The target was dUTP diphosphatase from Eubacteriales.

Target sequence: MNLERLYEFQKKLDVEIKDKLTDNEKSLLPKKLLAFQAKIGELATETQCFKFWLPKKSPVKRRVLEKYIECLYLVLSIGVEKNYTEIEFALKEVEYNLTEQFLNLYIDMNDFMVYSSKDSYITLMEDLLSLSVTLGFSEDDIIENSKEFYSA

Starting minibinder sequence: LVGIEPYLGDPDLAEVVAMAVIGGLRSPDPEAVFEAVKQWIDERFRRDPAKADRAGEALRAARNYVRQEHWKALQ

The predicted pose of the binder on its target:
């Protein structure tokens, strides 16, 4: 999957946000990482995947997509901050169930937080993109709805 | 689908998979093993960026194999 256009939009947004910050904000990376942890939890909640104590309930697909794009936005912004943007990502079907995919994303985020390597970033983004396949979203679903978030 | 089998025909990539899988399955901290293998890749293929990129792909496939085995073991 080629995310070049989304990285272009994110670079413009990041410049706009930085122009509004005080000079004492050296890096937003810790805040982005914490925000991603929170947003992944919100997405998992919206999918209903872990609610074993409740009657089975179908997720609201539009709300799941919105929460997914919020997660994607943060990983794009992390990539811009680290300059990990010139990458072609593999879009894979995986043999993980949905709950395992969410747990893998927390592992990926922690690995990136510890090492901050390009490989750990690629792993995080590819696992997030594989989640979109499991959730039933096409590339067009993601790209078109992401443009809406950027187009203020 | 991406599995480890596509990488076993090249001795260099097979070595990457073997280190990551064997180390990852035996370690209480598989992510540290994968990071160490990545550092080995960068040194070993310092003069061959195309091979380093393919070795990175093999490492990520090995990581998925180890994680799948981990989740199976929790059953």
């Amino acid at each position: 999957m080629n995310l070049e256009r989304l990285y272009e939009f994110q670079k413009k947004l990041d410049v706009e946000i930085k122009d509004k910050l005080t000079d004492n904000e050296k890096s937003l990376l810790p805040k982005k990482l914490l925000a991603f942890q929170a947003k992944i939890g919100e997405l998992a909640t919206e999918t209903q995947c872990f609610k074993f104590w409740l009657p089975k309930k179908s997720p609201v697909k539009r709300r799941v997509l919105e929460k997914y794009i919020e997660c994607l936005y943060l990983v794009l912004s992390i990539g811009v901050e680290k300059n990990y943007t010139e990458i072609e990502f593999a879009l894979k079907e995986v043999e993980y169930n949905l709950t395992e995919q969410f747990l893998n994303l927390y592992i990926d985020m922690n690995d990136f937080m510890v090492y901050s390597s390009k490989d750990s970033y690629i792993t995080l983004m590819e696992d997030l993109l594989s989640l979109s396949v499991t959730l039933g979203f096409s590339e067009d679903d993601i790209i078109e709805n992401s443009k809406e978030f950027y187009s203020a | 689908l991406v599995g480890i089998e596509p990488y076993l025909g090249d001795p260099d990539l097979a070595e990457v998979v073997a280190m990551a899988v064997i180390g990852g399955l035996r370690s209480p901290d598989p992510e540290a093993v994968f990071e160490a293998v990545k550092q080995w890749i960068d040194e070993r293929f310092r003069r061959d960026p195309a091979k380093a990129d393919r070795a990175g792909e093999a490492l990520r496939a090995a990581r998925n194999y180890v994680r799948q085995e981990h989740w199976k073991a929790l059953q």

All structures and binding changes described here were predicted by computation, and none was measured.

The binder with R67N was predicted to bind less avidly than the starting design. In helix 3, Arg67 had rested against target Tyr96 and Ile107 and formed salt bridges with target Asp108 and Asp127. The mutant could not be placed reliably on the target, probably because a short, neutral asparagine could not replace those bridges. Arg67 was kept.

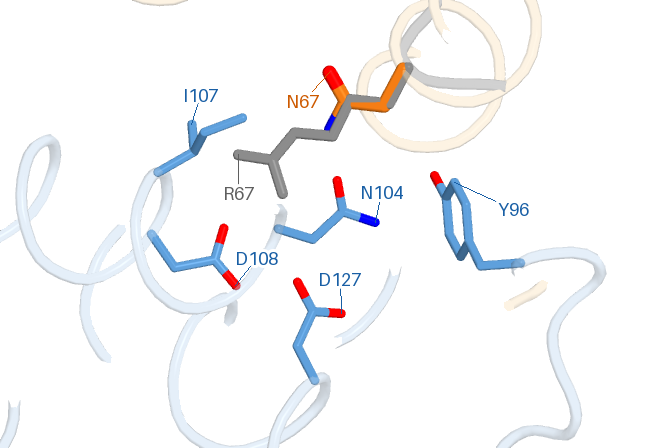
R67N laid onto the earlier pose, with the old side chain gray, the new one orange, and target Tyr96, Ile107, Asp108 and Asp127 blue. Here and below, any dashes link polar atoms that lie close in one sampled model; the text counts only contacts that most of the models share.

Relative to the starting design, L1H seemed to leave predicted complex formation unaffected. Leu1, in the binder's N-terminal loop, had no persistent contact, and histidine only grazed target Glu95. The replacement was not retained.

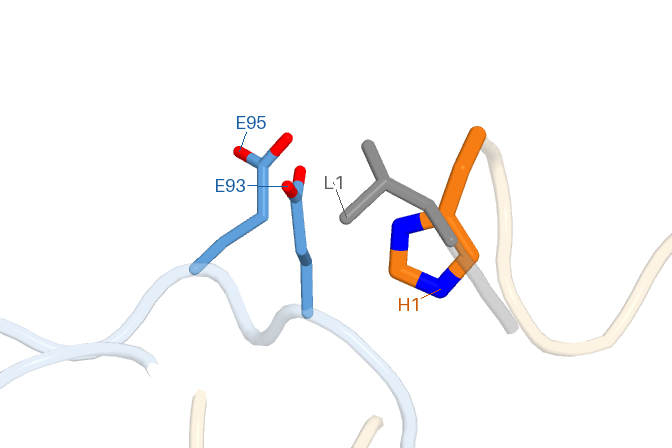
L1H with target Glu93 and Glu95, the old binder laid onto the new pose.

L59V was annotated as affinity-neutral in the prediction. Leu59 in binder helix 3 had only brushed target Asp119, and the smaller valine made no lasting contact. A hydrogen bond appeared between binder Gln75 and target Glu100 without evident benefit, and Leu59 stayed.

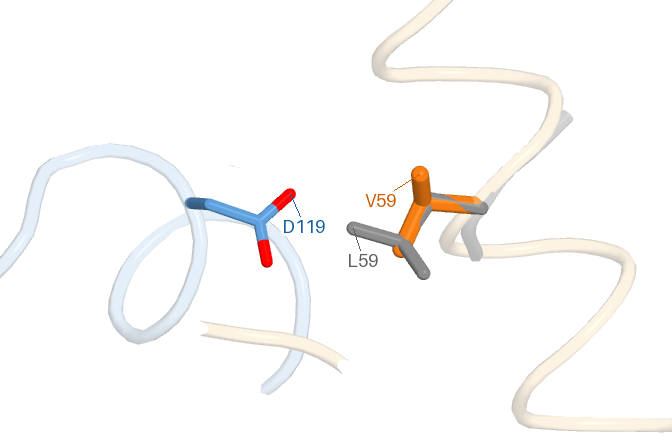
L59V with target Asp119.

The mutant carrying E35F matched the starting design in modelled binding. At this helix 2 position, glutamate and phenylalanine both lay against target Tyr115. The aromatic ring apparently preserved the packing with no net gain, and it was not adopted.

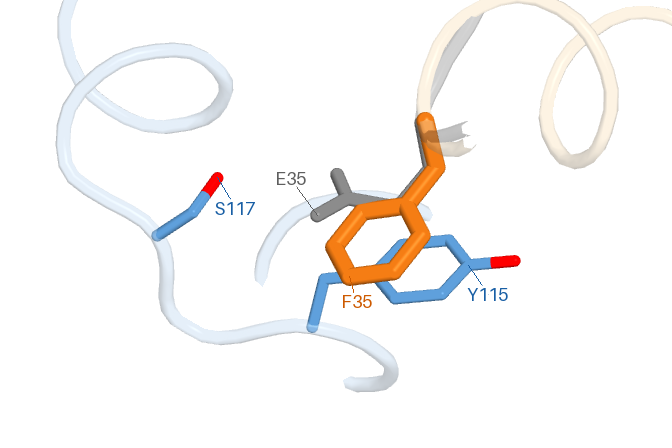
E35F with target Tyr115 and Ser117.

With E35L, the binder was expected to hold the target less avidly than the starting design. Whereas Glu35 had leaned on target Tyr115, the leucine mutant had no dependable bound arrangement. Since phenylalanine had been tolerated, losing the charge was an unlikely explanation on its own, and the branched side chain may have fitted the tyrosine poorly. The replacement was dropped.

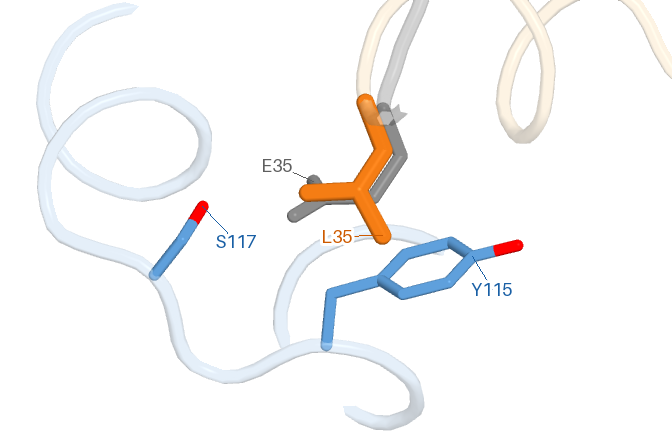
E35L with target Tyr115 and Ser117.

Compared with the starting design, R63M was predicted to disfavor complex formation. Arg63 in binder helix 3 had formed a salt bridge with target Asp119 and had both touched and hydrogen-bonded to target Thr123. No convincing complex emerged with methionine, which offered length but no charge or hydrogen-bond donor. The arginine's polar end therefore seemed important, and Arg63 remained.

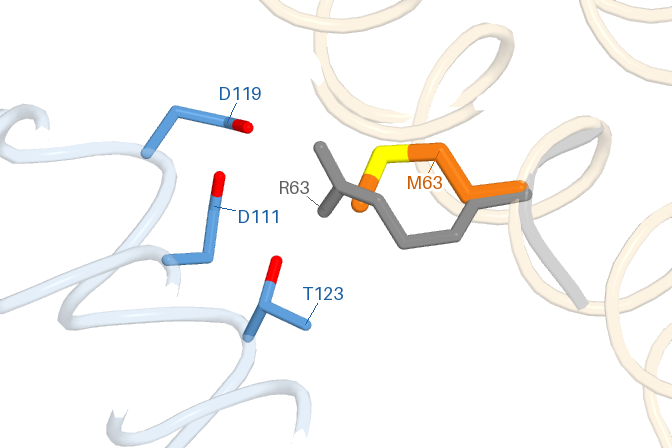
R63M laid onto the earlier pose, with target Asp111, Asp119 and Thr123.

The computed annotation for K38E was affinity-enhancing. Lys38 in binder helix 2 had contacted target Asp119 without forming a salt bridge. Glutamate kept that contact and added hydrogen bonds to target Ser117 and the backbone of Asp119. These apparently outweighed both the closeness of two negative side chains and the loss of the hydrogen bond from binder Arg63 to target Thr123. This mutant became the best design so far.

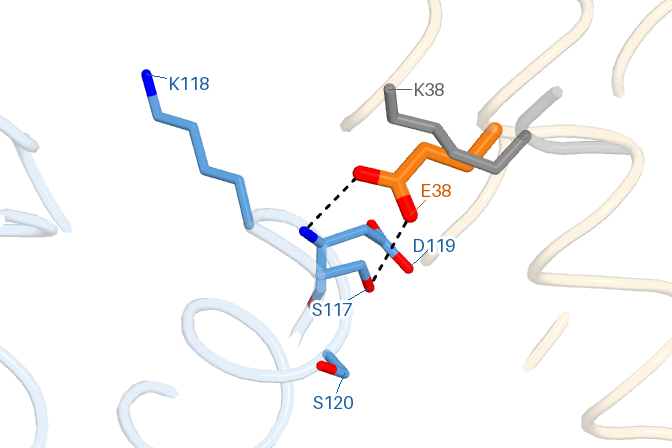
K38E with target Ser117, Lys118, Asp119 and Ser120.

The binder with N64V was predicted to bind about as avidly as the best design so far. In helix 3, valine preserved the packing and backbone hydrogen bond with target Tyr96 but gave up the asparagine's side-chain hydrogen bond. Elsewhere, binder Arg63 regained its bond to target Thr123, binder Gln68 bonded to the backbone of target Glu95, and binder Glu31 lost its packing against target Asp111. The changes may have cancelled out, and Asn64 was kept.

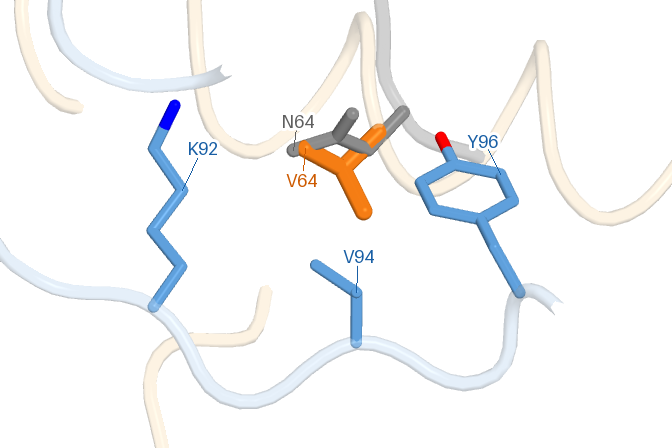
N64V with target Lys92, Val94 and Tyr96.

Relative to the best design so far, R60E seemed to strongly disfavor complex formation in the model. Arg60 in binder helix 3 had made salt bridges to target Asp119 and Glu126 while lying against target Ile122. The mutant's position on the target was uncertain, but an acid facing these carboxylates would plausibly turn attraction into repulsion. It was set aside.

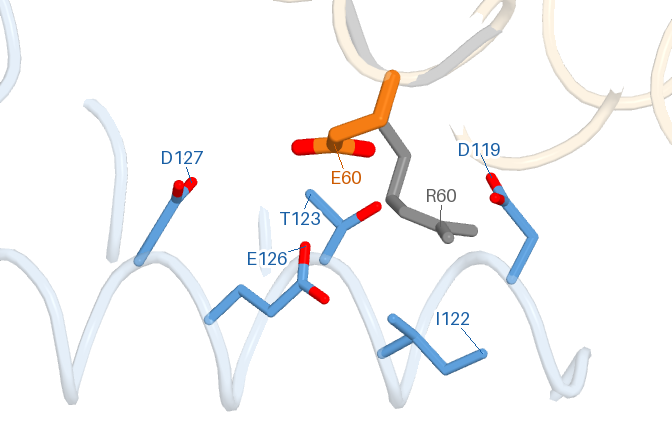
R60E laid onto the earlier pose, with target Asp119, Ile122 and Glu126.

A32M was classed as neutral for predicted affinity. Ala32 in binder helix 2 had scarcely reached target Tyr115, and the longer methionine made equally marginal contact. The alanine was left in place.

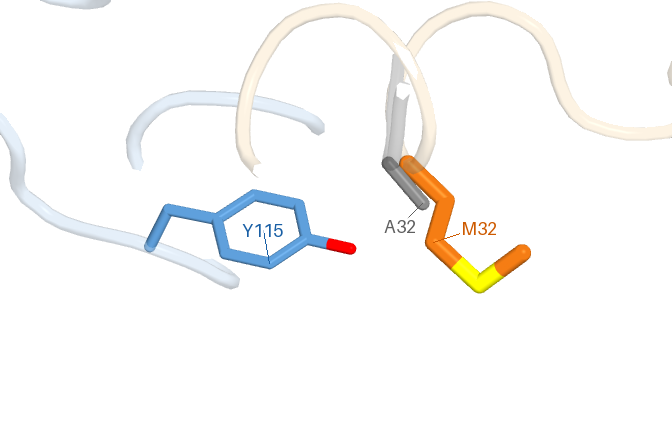
A32M with target Tyr115.

The mutant carrying R63H fell far short of the best design so far in computed binding. In that design, Arg63 had formed salt bridges with target Asp111 and Asp119 and rested on target Thr123. Histidine gave no trustworthy placement of the binder. Shorter and mostly uncharged, it probably shared methionine's inability to pair with the acids, and it was not retained.

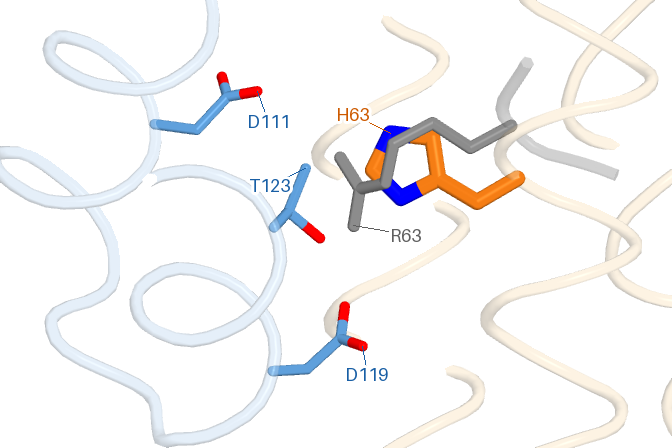
R63H with target Asp111, Asp119 and Thr123.

With D29F, the binder was expected to bind less avidly than the best design so far. Asp29, in a binder loop, had only skimmed target Tyr115, and phenylalanine found no stable partner. So small a change in contact did not explain the decline. Asp29 stayed.

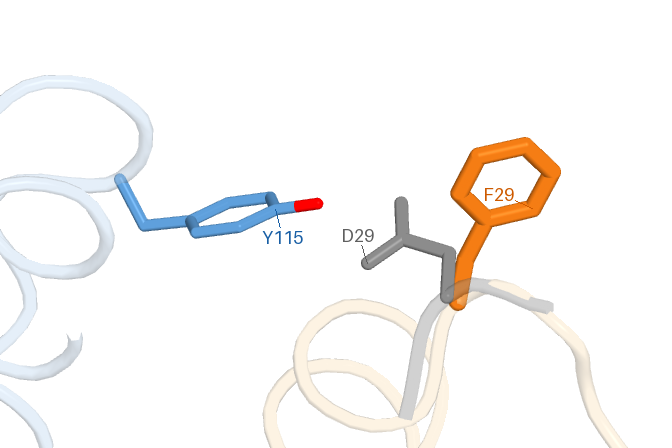
D29F with target Tyr115.

Against the best design so far, E35H was predicted to strongly favor complex formation. With K38E present, binder Glu35 had contacted target Tyr115 and hydrogen-bonded to target Ser117, but had also sat near the like charges of target Asp111 and Asp119. Histidine kept only the Tyr115 packing. Target Thr123 gained a contact with binder Arg60 and a hydrogen bond with binder Arg63, which lost its bridge to target Asp111.

Relieving repulsion while presenting a flat ring to the tyrosine was a plausible explanation. Phenylalanine had brought no gain, but it had been tried before Glu38 added another acid nearby, so either that context or histidine's smaller, polar ring could account for the difference. E35H was carried forward with K38E.

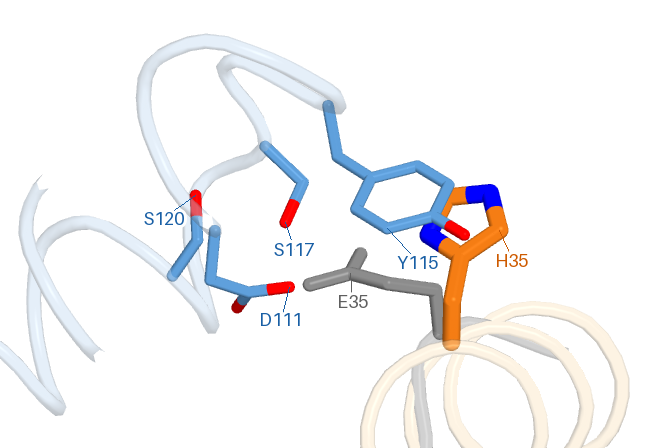
E35H with target Asp111, Tyr115 and Ser117.

The predicted annotation for L59H was sharply affinity-reducing. Like leucine, histidine made only glancing contact with target Asp119. Binder Glu38 lost its hydrogen bond to that residue's backbone, while binder Tyr7 gained one to target Lys92. Given that valine had been tolerated, a polar ring here may have disturbed the binder's own packing, although the direct contacts did not establish a cause. Leu59 was kept.

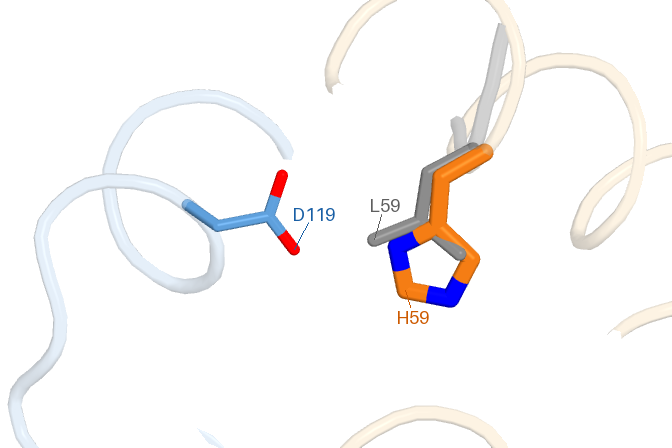
L59H with target Asp119.

The mutant carrying Q68K performed on a par with the best design so far in modelled binding. Gln68 in binder helix 3 had rested on target Tyr96. Lysine did too, and it also engaged target Glu95 through packing, a salt bridge and a hydrogen bond to the backbone, while binder Asn64 lost its packing against Tyr96. The cost of ordering a flexible lysine beside a target loop may have offset the gains. The replacement was not adopted.

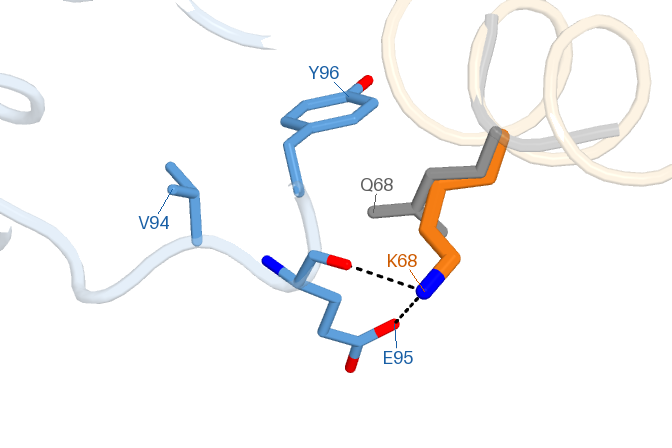
Q68K with target Val94, Glu95 and Tyr96.

The binder with E31S was predicted to bind more avidly than the best design so far. Glu31 in helix 2 had lain against target Ile107, with its charge close to target Asp111. Serine gave up that packing and hydrogen-bonded to Asp111 instead, while binder Arg60 lost its contact with target Thr123. Exchanging a repelling acid for a small hydrogen-bond donor probably accounted for the gain, and the replacement was kept.

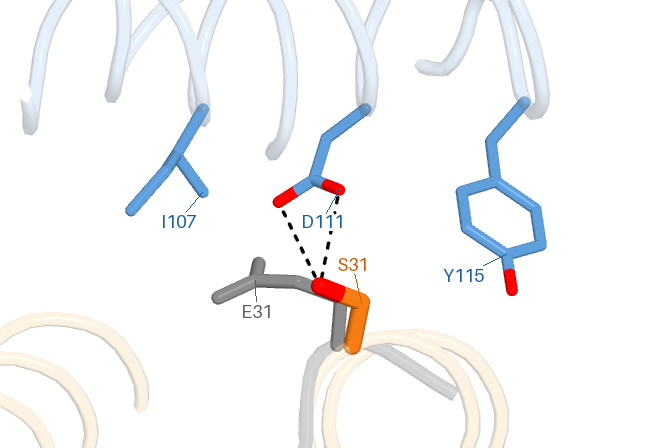
E31S with target Ile107, Asp111 and Tyr115.

The best design overall combined E31S, E35H and K38E. It ranked far above the start in predicted binding, and its interface was modelled with confidence.

Final sequence: LVGIEPYLGDPDLAEVVAMAVIGGLRSPDPSAVFHAVEQWIDERFRRDPAKADRAGEALRAARNYVRQEHWKALQ

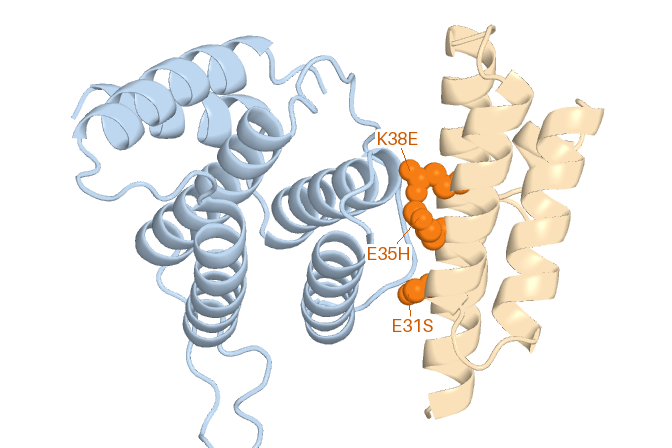
The whole final complex, with the target pale blue, the binder pale orange, and the side chains changed by E31S, E35H and K38E as orange spheres.

Taken together, the predictions favored arginines at binder positions 60, 63 and 67 in helix 3, facing target Asp108, Asp111, Asp119, Glu126 and Asp127. Binder positions 64 and 68, beside target Tyr96, tolerated the replacements tried. Binder Trp71 lay against target Tyr96, Glu100 and Leu103 and hydrogen-bonded to target Asn104, but was never varied. On binder helix 2, the preferred side chains were a small hydrogen-bond donor at 31, histidine at 35 against target Tyr115, and glutamate at 38, within reach of target Ser117 and the Asp119 backbone. The predictions argued against replacing the arginines, and against phenylalanine at 29, leucine at 35 or histidine at 59. They also favored keeping binder acids away from target Asp111, while accepting one beside Asp119 where hydrogen bonds appeared to compensate.